Designing a minibinder for an isochorismatase hydrolase family protein

The starting design is a 67-residue minibinder that lays its second and third helices against an isochorismatase hydrolase family protein from the Microgenomates group.

Target, possibly one domain of the full protein: MKALLIIDLQKYLINENTESLPTKIANFIEKHKFDYTLFFQFYNSPNSNFVKIHNWNHMFGPPETDMVDELSKYITRNNLFKKYSFSVFGVEGFNEFMKSNLINELYLCGIDTDACVLLSEMEAFGKGYDAKVIEDLCASHWGIEYHRRAIDLIKRNLGKQAIIKSNYFRPK

Starting design: MSSELESAAERAIARLARMKASGASPEALREQRRRIYRLLRAIEDQGGERSREVFKRLFAAYDRYRS

Structure prediction before any mutation:
């Protein structure tokens, strides 16, 4: 089974570097069919290292944590996962969801290429999944240089085939 | 300094709302959003509880006009 993982498309993370992604990803969902389309919604907490070490007191709740409006019609109670971790594999129950639904091919997109996407891709590889990052559907809210560095790291560690573009998929 | 950034962001968000209501081009709207992102980032980068409260209020106000 093939899953599209849409990582952290949330209002706080939208800026000049990422603002094209919501529409691009909405169009991609409309053009291509996956067995599962799964959304991840990041949350910070008051006791996190983001607060304790970095004094970063954002992403506790709405409106910052809200999923972007462009994707709301694709999101259900059954395909949205709350995440308190960088990696999607830190989500409680997600490993069982993957096994129960026989998901073995992963296609990752979203924010940030150099954080949640990077760590999720590396962990998926280590767990034995066939996982690819759709680079033109990823961005870093910190900027293009961080995005490019993450793409280079994924290619070096996992091979060039771990990175694809959205035109890898045939239109419906 | 902080109140100057706050006022500039408020004016920029109000301008975006007017630009949308008057049918400004996608390019003009994008440029105005880029200005707002820079101002919100500058407010956040000041740090401290007051700057966070200002950021959260202005972010919520901007969110109504982003899409």
């Amino acid at each position: 089974m093939k899953a599209l993982l849409i990582i952290d498309l949330q209002k706080y993370l939208i800026n000049e570097n990422t603002e094209s992604l919501p529409t691009k990803i909405a169009n991609f969902i409309e053009k291509h069919k996956f067995d599962y389309t799964l959304f991840f919604q990041f949350y910070n907490s008051p006791n996190s290292n983001f607060v304790k070490i970095h004094n970063w007191n954002h992403m506790f709740g709405p409106p910052e944590t809200d999923m972007v409006d462009e994707l709301s019609k694709y999101i259900t109670r059954n395909n949205l996962f709350k995440k308190y971790s960088f990696s999607v594999f830190g989500v409680e129950g997600f490993n069982e969801f993957m096994k129960s639904n026989l998901i073995n091919e992963l296609y990752l997109c979203g924010i940030d290429t150099d954080a949640c996407v990077l760590l999720s891709e590396m962990e998926a590889f280590g767990k034995g999944y066939d996982a690819k990052v759709i680079e033109d559907l990823c961005a870093s809210h910190w900027g293009i240089e961080y995005h490019r560095r993450a793409i280079d790291l994924i290619k070096r560690n996992l091979g060039k085939q771990a990175i694809i573009k959205s035109n890898y998929f045939r239109p419906k | 300094m902080s109140s100057e950034l706050e006022s500039a962001a408020e004016r920029a968000i109000a301008r975006l709302a007017r630009m949308k209501a008057s049918g400004a081009s996608p390019e003009a709207l994008r440029e105005q959003r880029r200005r707002i992102y820079r101002l919100l980032r500058a407010i956040e980068d000041q740090g401290g509880e007051r700057s966070r409260e200002v950021f959260k209020r202005l972010f919520a106000a901007y969110d109504r006009y982003r899409s």

Helix 2 runs along the target's Tyr12, Ile14, Asn15, Glu16 and Glu19 and reaches His58. Helix 3 covers the target's Lys11, Tyr12, Asn57, His58, Pro63 and Glu64, ending near Ile14 and Glu70. Every structure here is predicted, and every binding verdict is computed from those structures rather than measured. Each round changes one binder residue in the baseline, the best design so far.

Problem: Phe59 on helix 3 nestles among the target's Lys11, Tyr12, Pro63 and Glu64. Does Phe59→His reduce predicted binding?

Solution: Yes, sharply, and the binder can no longer be placed reliably. Histidine is smaller and more polar, so it probably covers this patch poorly. Phe59 stays.

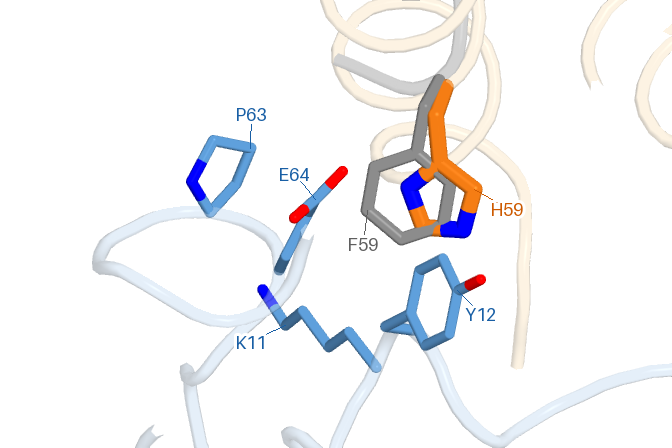
Phe59→His overlaid on the baseline pose, with the old side chain gray, the new one orange, and target Lys11, Tyr12, Pro63 and Glu64 blue. Only one of the repeated predictions is pictured each time, with dashes for its possible hydrogen bonds; the text goes by what most predictions agree on, which may be fewer bonds.

Problem: Ser67, at the binder's tail, grazes the target's Asp69 and Glu70. Does Ser67→Pro do anything to modelled binding at all?

Solution: Not really, so the baseline stands. Proline brushes only Asp69, and binder Arg66 loses its salt bridge to target Glu70, which suggests that this bridge is dispensable.

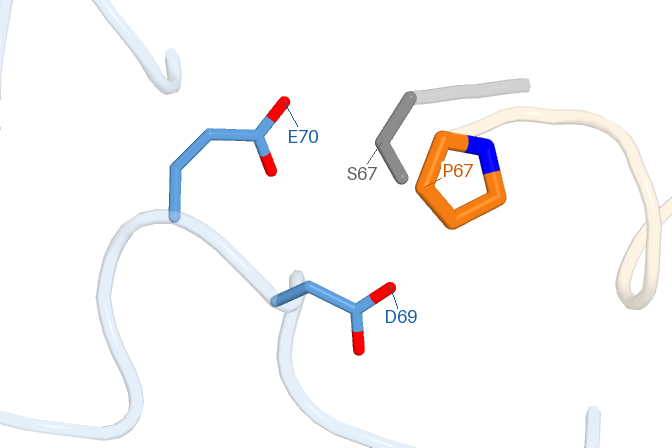
Ser67→Pro beside target Asp69 and Glu70.

Problem: Arg41 on helix 2 forms a salt bridge with the target's Glu16. Does Arg41→Phe weaken or strengthen the predicted association?

Solution: It weakens it greatly and is dropped. No dependable arrangement emerges, probably because a nonpolar ring cannot replace the positive partner of Glu16.

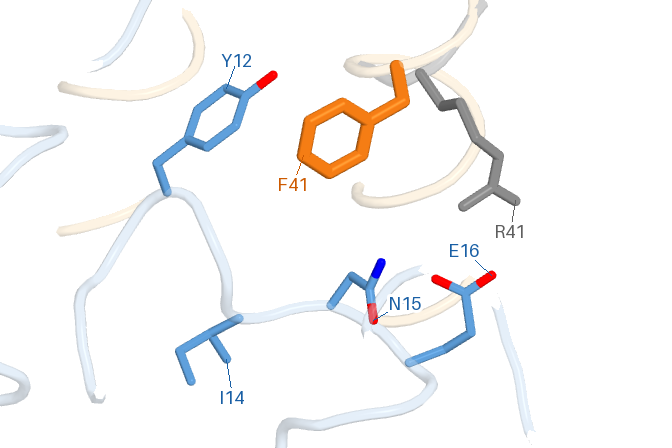
Arg41→Phe overlaid on the baseline pose, with target Tyr12, Ile14, Asn15 and Glu16.

Problem: Arg52 on helix 3 rests against the target's Asn57. Is complex formation predicted to be favoured or disfavoured by Arg52→Tyr?

Solution: Neither, and Arg52 stays. Tyrosine touches target Asn55, Asn57 and His58 and hydrogen-bonds to the Asn55 backbone, while binder Arg66 loses its salt bridge. Extra contacts need not make a better design.

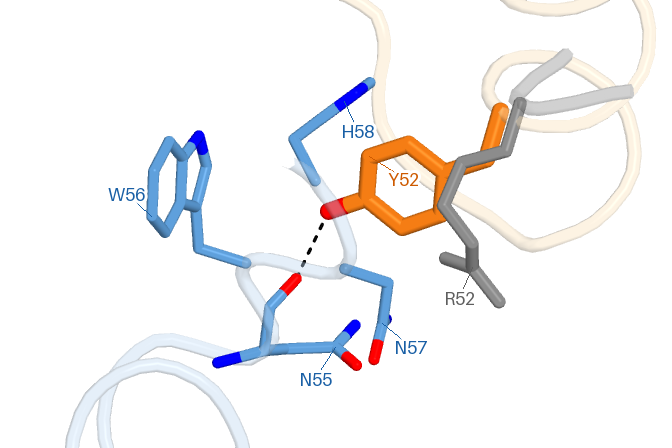
Arg52→Tyr beside target Asn55, Trp56, Asn57 and His58.

Problem: Phe55 on helix 3 lies against the target's Tyr12 and His58. Does Phe55→Gln leave the predicted affinity intact?

Solution: No, it drops, so Phe55 remains. Glutamine only skims target Tyr12, His58 and Glu64. Binder Lys56 loses its salt bridge to Glu64, although it and binder Tyr37 gain other contacts. The two target rings probably prefer a broad nonpolar neighbour.

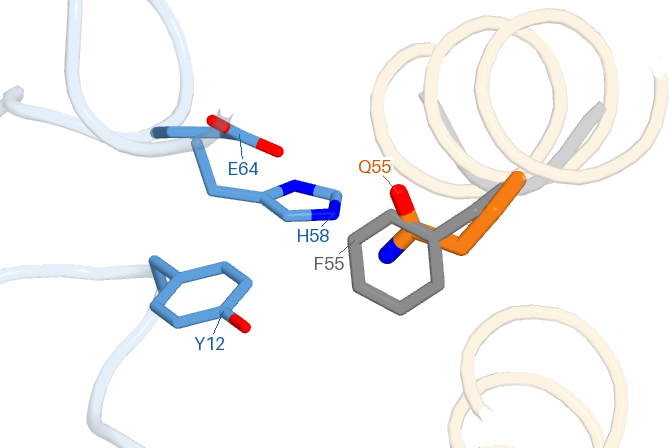
Phe55→Gln beside target Tyr12, His58 and Glu64.

Problem: Tyr65 on helix 3 makes no consistent contact with the target. Does Tyr65→Ile reduce predicted binding?

Solution: No, it increases it, and this variant becomes the baseline. Isoleucine makes no consistent contact either, and binder Arg66 loses its bridge to target Glu70. The contacts do not explain the gain, though an effect on the binder's own packing is possible.

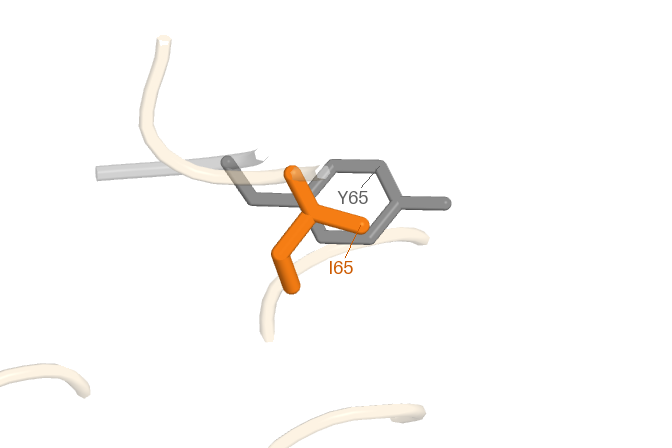
Tyr65→Ile, with no target residue near enough to draw.

Problem: In this baseline, Tyr37 on helix 2 lies across the target's Ile14, Asn15 and Glu16 and hydrogen-bonds to Glu19. Does Tyr37→His do anything to computed binding?

Solution: Yes, it weakens it, and Tyr37 stays. Histidine holds only Asn15. Binder Arg33 and Arg41 lose their salt bridges, while binder Arg34 pairs with target Glu19 and Arg41 meets target Trp142. The smaller ring seems unable to keep this stretch seated as before.

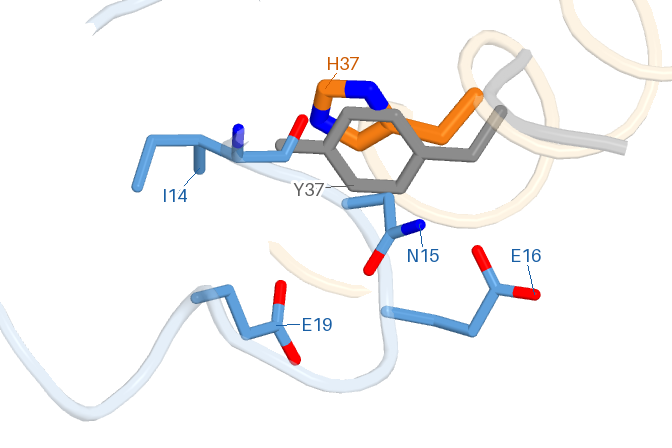
Tyr37→His beside target Ile14, Asn15, Glu16 and Glu19.

Problem: Arg34 on helix 2 leans on the target's Glu16. Does Arg34→Lys weaken or strengthen the modelled association?

Solution: It does neither and is not kept. Lysine makes the same contact, as suits another long, positive side chain.

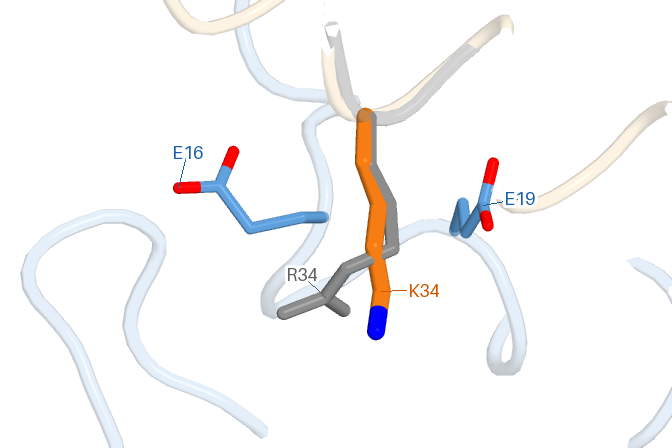
Arg34→Lys beside target Glu16 and Glu19.

Problem: Arg66 on helix 3 now hydrogen-bonds to the backbone of the target's Lys11. Do the predictions favour or disfavour complex formation with Arg66→Lys?

Solution: Neither, so the baseline holds. Lysine gives up that bond and just brushes target Ile14, so the bond apparently contributes little.

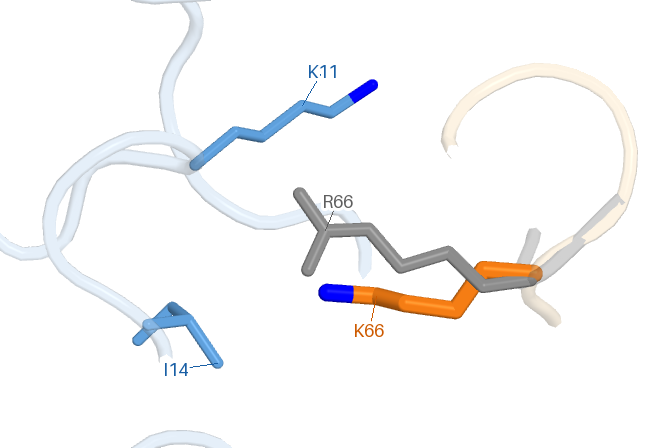
Arg66→Lys beside target Lys11 and Ile14.

Problem: Binder Tyr37 spans the target's Ile14 to Glu16 and bonds to Glu19. Does Tyr37→Met leave the expected affinity intact?

Solution: No, it falls, and the change is discarded. Methionine merely grazes Ile14. The salt bridges to target Glu19 and Glu16 pass from binder Arg33 and Arg41 to Arg34 and Arg38. Together with the histidine result, this suggests that the site suits tyrosine's combination of a large ring and a hydroxyl.

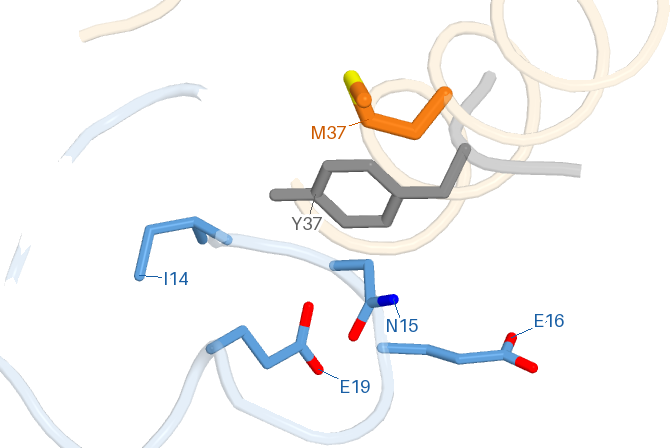
Tyr37→Met beside target Ile14, Asn15, Glu16 and Glu19.

Problem: Arg33 on helix 2 makes a salt bridge with the target's Glu19. Does Arg33→His reduce predicted binding?

Solution: Yes, severely, leaving the binder's position uncertain. Histidine is shorter and mostly uncharged, so it probably cannot sustain the pairing. Arg33 stays.

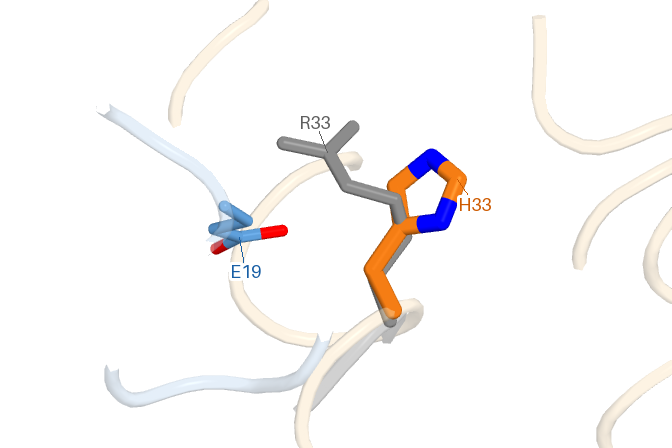
Arg33→His overlaid on the baseline pose, with target Glu19.

Problem: Ala60 on helix 3 lightly touches the target's Pro63. Does Ala60→Arg have any effect on modelled binding?

Solution: Not really, and alanine remains. Arginine makes fuller contact with Pro63, so this position seems to have spare room but little to gain from filling it.

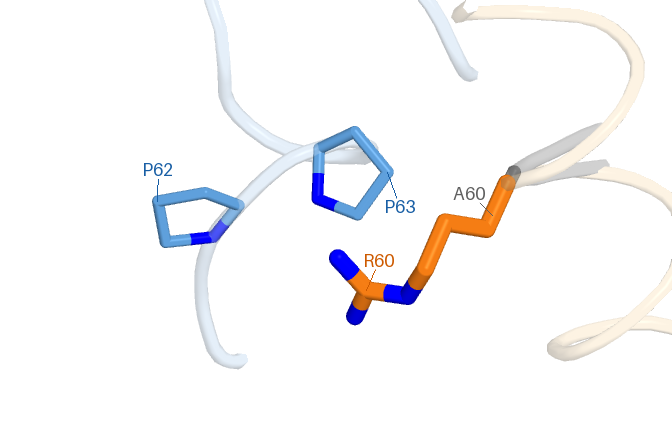
Ala60→Arg beside target Pro62 and Pro63.

Problem: Glu44 on helix 2 sits against the target's Tyr12 and His58 and hydrogen-bonds to both. Does Glu44→Leu weaken or strengthen the computed association?

Solution: It weakens it drastically and is rejected. The model finds no trustworthy placement. Leucine's side chain cannot accept hydrogen bonds, which likely leaves both target groups without their partner.

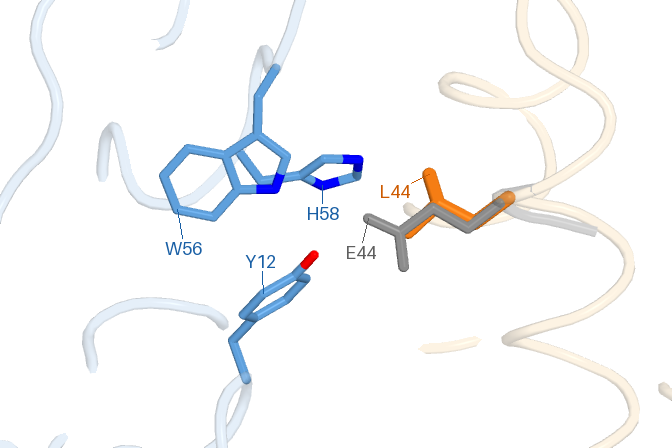
Glu44→Leu overlaid on the baseline pose, with target Tyr12, Trp56 and His58.

Problem: Binder Arg34 touches the target's Glu16 without forming a salt bridge. Is predicted complex formation favoured or disfavoured by Arg34→Phe?

Solution: Favoured, and Phe34 joins Ile65 in the baseline. The ring lies against both target Glu16 and Glu19. Binder Tyr37 gains packing against Glu19, and binder Glu44 adds a hydrogen bond to target Trp56. Since lysine only matches arginine, covering the glutamates' carbon chains may matter more here than charge.

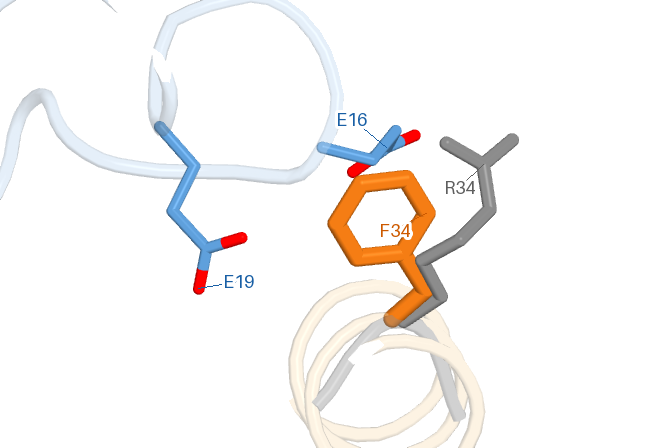
Arg34→Phe beside target Glu16 and Glu19.

Problem: Binder Arg52 still rests on the target's Asn57. Does Arg52→Asp leave the predicted affinity intact?

Solution: No, it plunges, with no reliable docking, and Arg52 stays. The earlier tolerance of tyrosine argues against a need for positive charge. Aspartate may instead be too short, or its negative charge unwelcome.

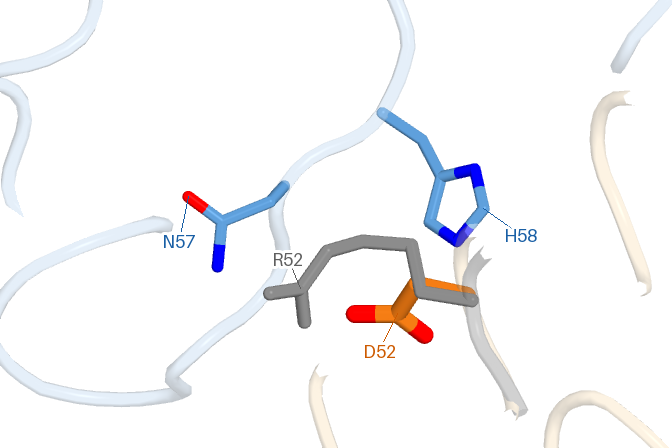
Arg52→Asp overlaid on the baseline pose, with target Asn57 and His58.

Problem: Binder Arg66 now lies against the target's Lys11. Does Arg66→Val reduce modelled binding?

Solution: Yes, greatly, and the change is dropped. No well-defined complex remains to inspect. Given that lysine is tolerated in the previous baseline, valine's short, branched shape may be at fault, offering less reach and suiting a helix poorly.

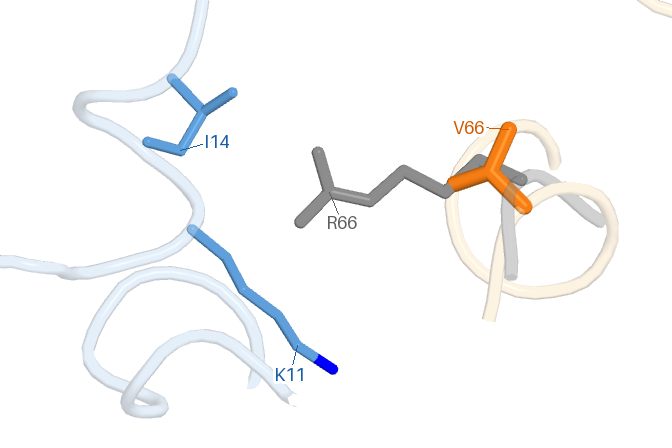
Arg66→Val overlaid on the baseline pose, with target Lys11 and Ile14.

Problem: Binder Arg33 retains its salt bridge to the target's Glu19 in this baseline. Does Arg33→Tyr do anything to predicted binding?

Solution: Yes, it weakens it severely and is not adopted. The binder's placement becomes unreliable. Neither histidine nor tyrosine stands in for arginine, which points to a need for positive charge on a long side chain.

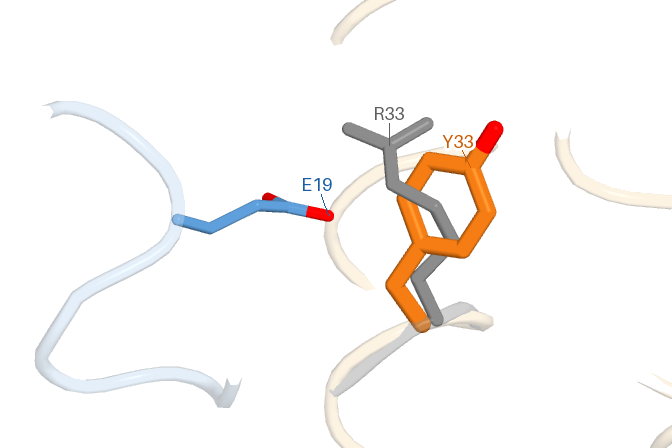
Arg33→Tyr overlaid on the baseline pose, with target Glu19.

The best design overall carries Tyr65→Ile and Arg34→Phe. It is predicted to bind better than the start, through a confidently modelled interface.

Final design: MSSELESAAERAIARLARMKASGASPEALREQRFRIYRLLRAIEDQGGERSREVFKRLFAAYDRIRS

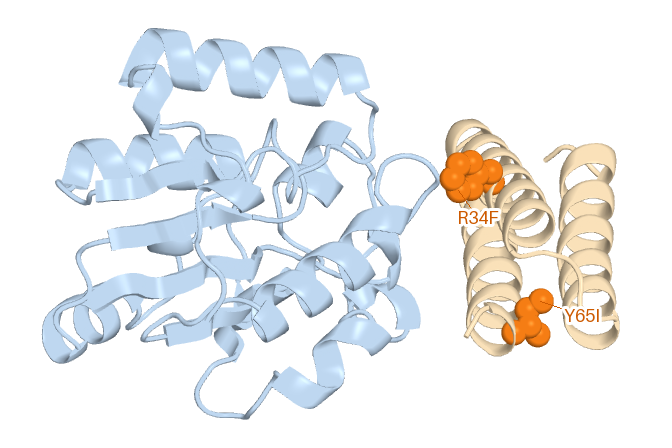
The final complex, with the target pale blue, the binder pale orange, and binder Phe34 and Ile65 as orange spheres.

What does this target want from a binder? On helix 2, the predictions favour Arg33 and Arg41 as positive partners for target Glu19 and Glu16, with the rings of Phe34 and Tyr37 covering those same glutamates. They also favour a hydrogen-bond acceptor, Glu44, facing target Tyr12, Trp56 and His58.

On helix 3, they favour large nonpolar rings, Phe55 and Phe59, around target Tyr12, and isoleucine over tyrosine at position 65, off the interface. Binder position 52 accepts arginine or tyrosine, position 66 accepts arginine or lysine, and positions 60 and 67 tolerate the changes tried. Binder Lys56 and Asp63 pair with target Glu64 and Lys11, though neither is tested directly.

The predictions argue against trading binder Arg33, Arg41 or Glu44 for uncharged residues, replacing the rings at 37, 55 or 59 with smaller side chains, and placing aspartate at 52 or valine at 66.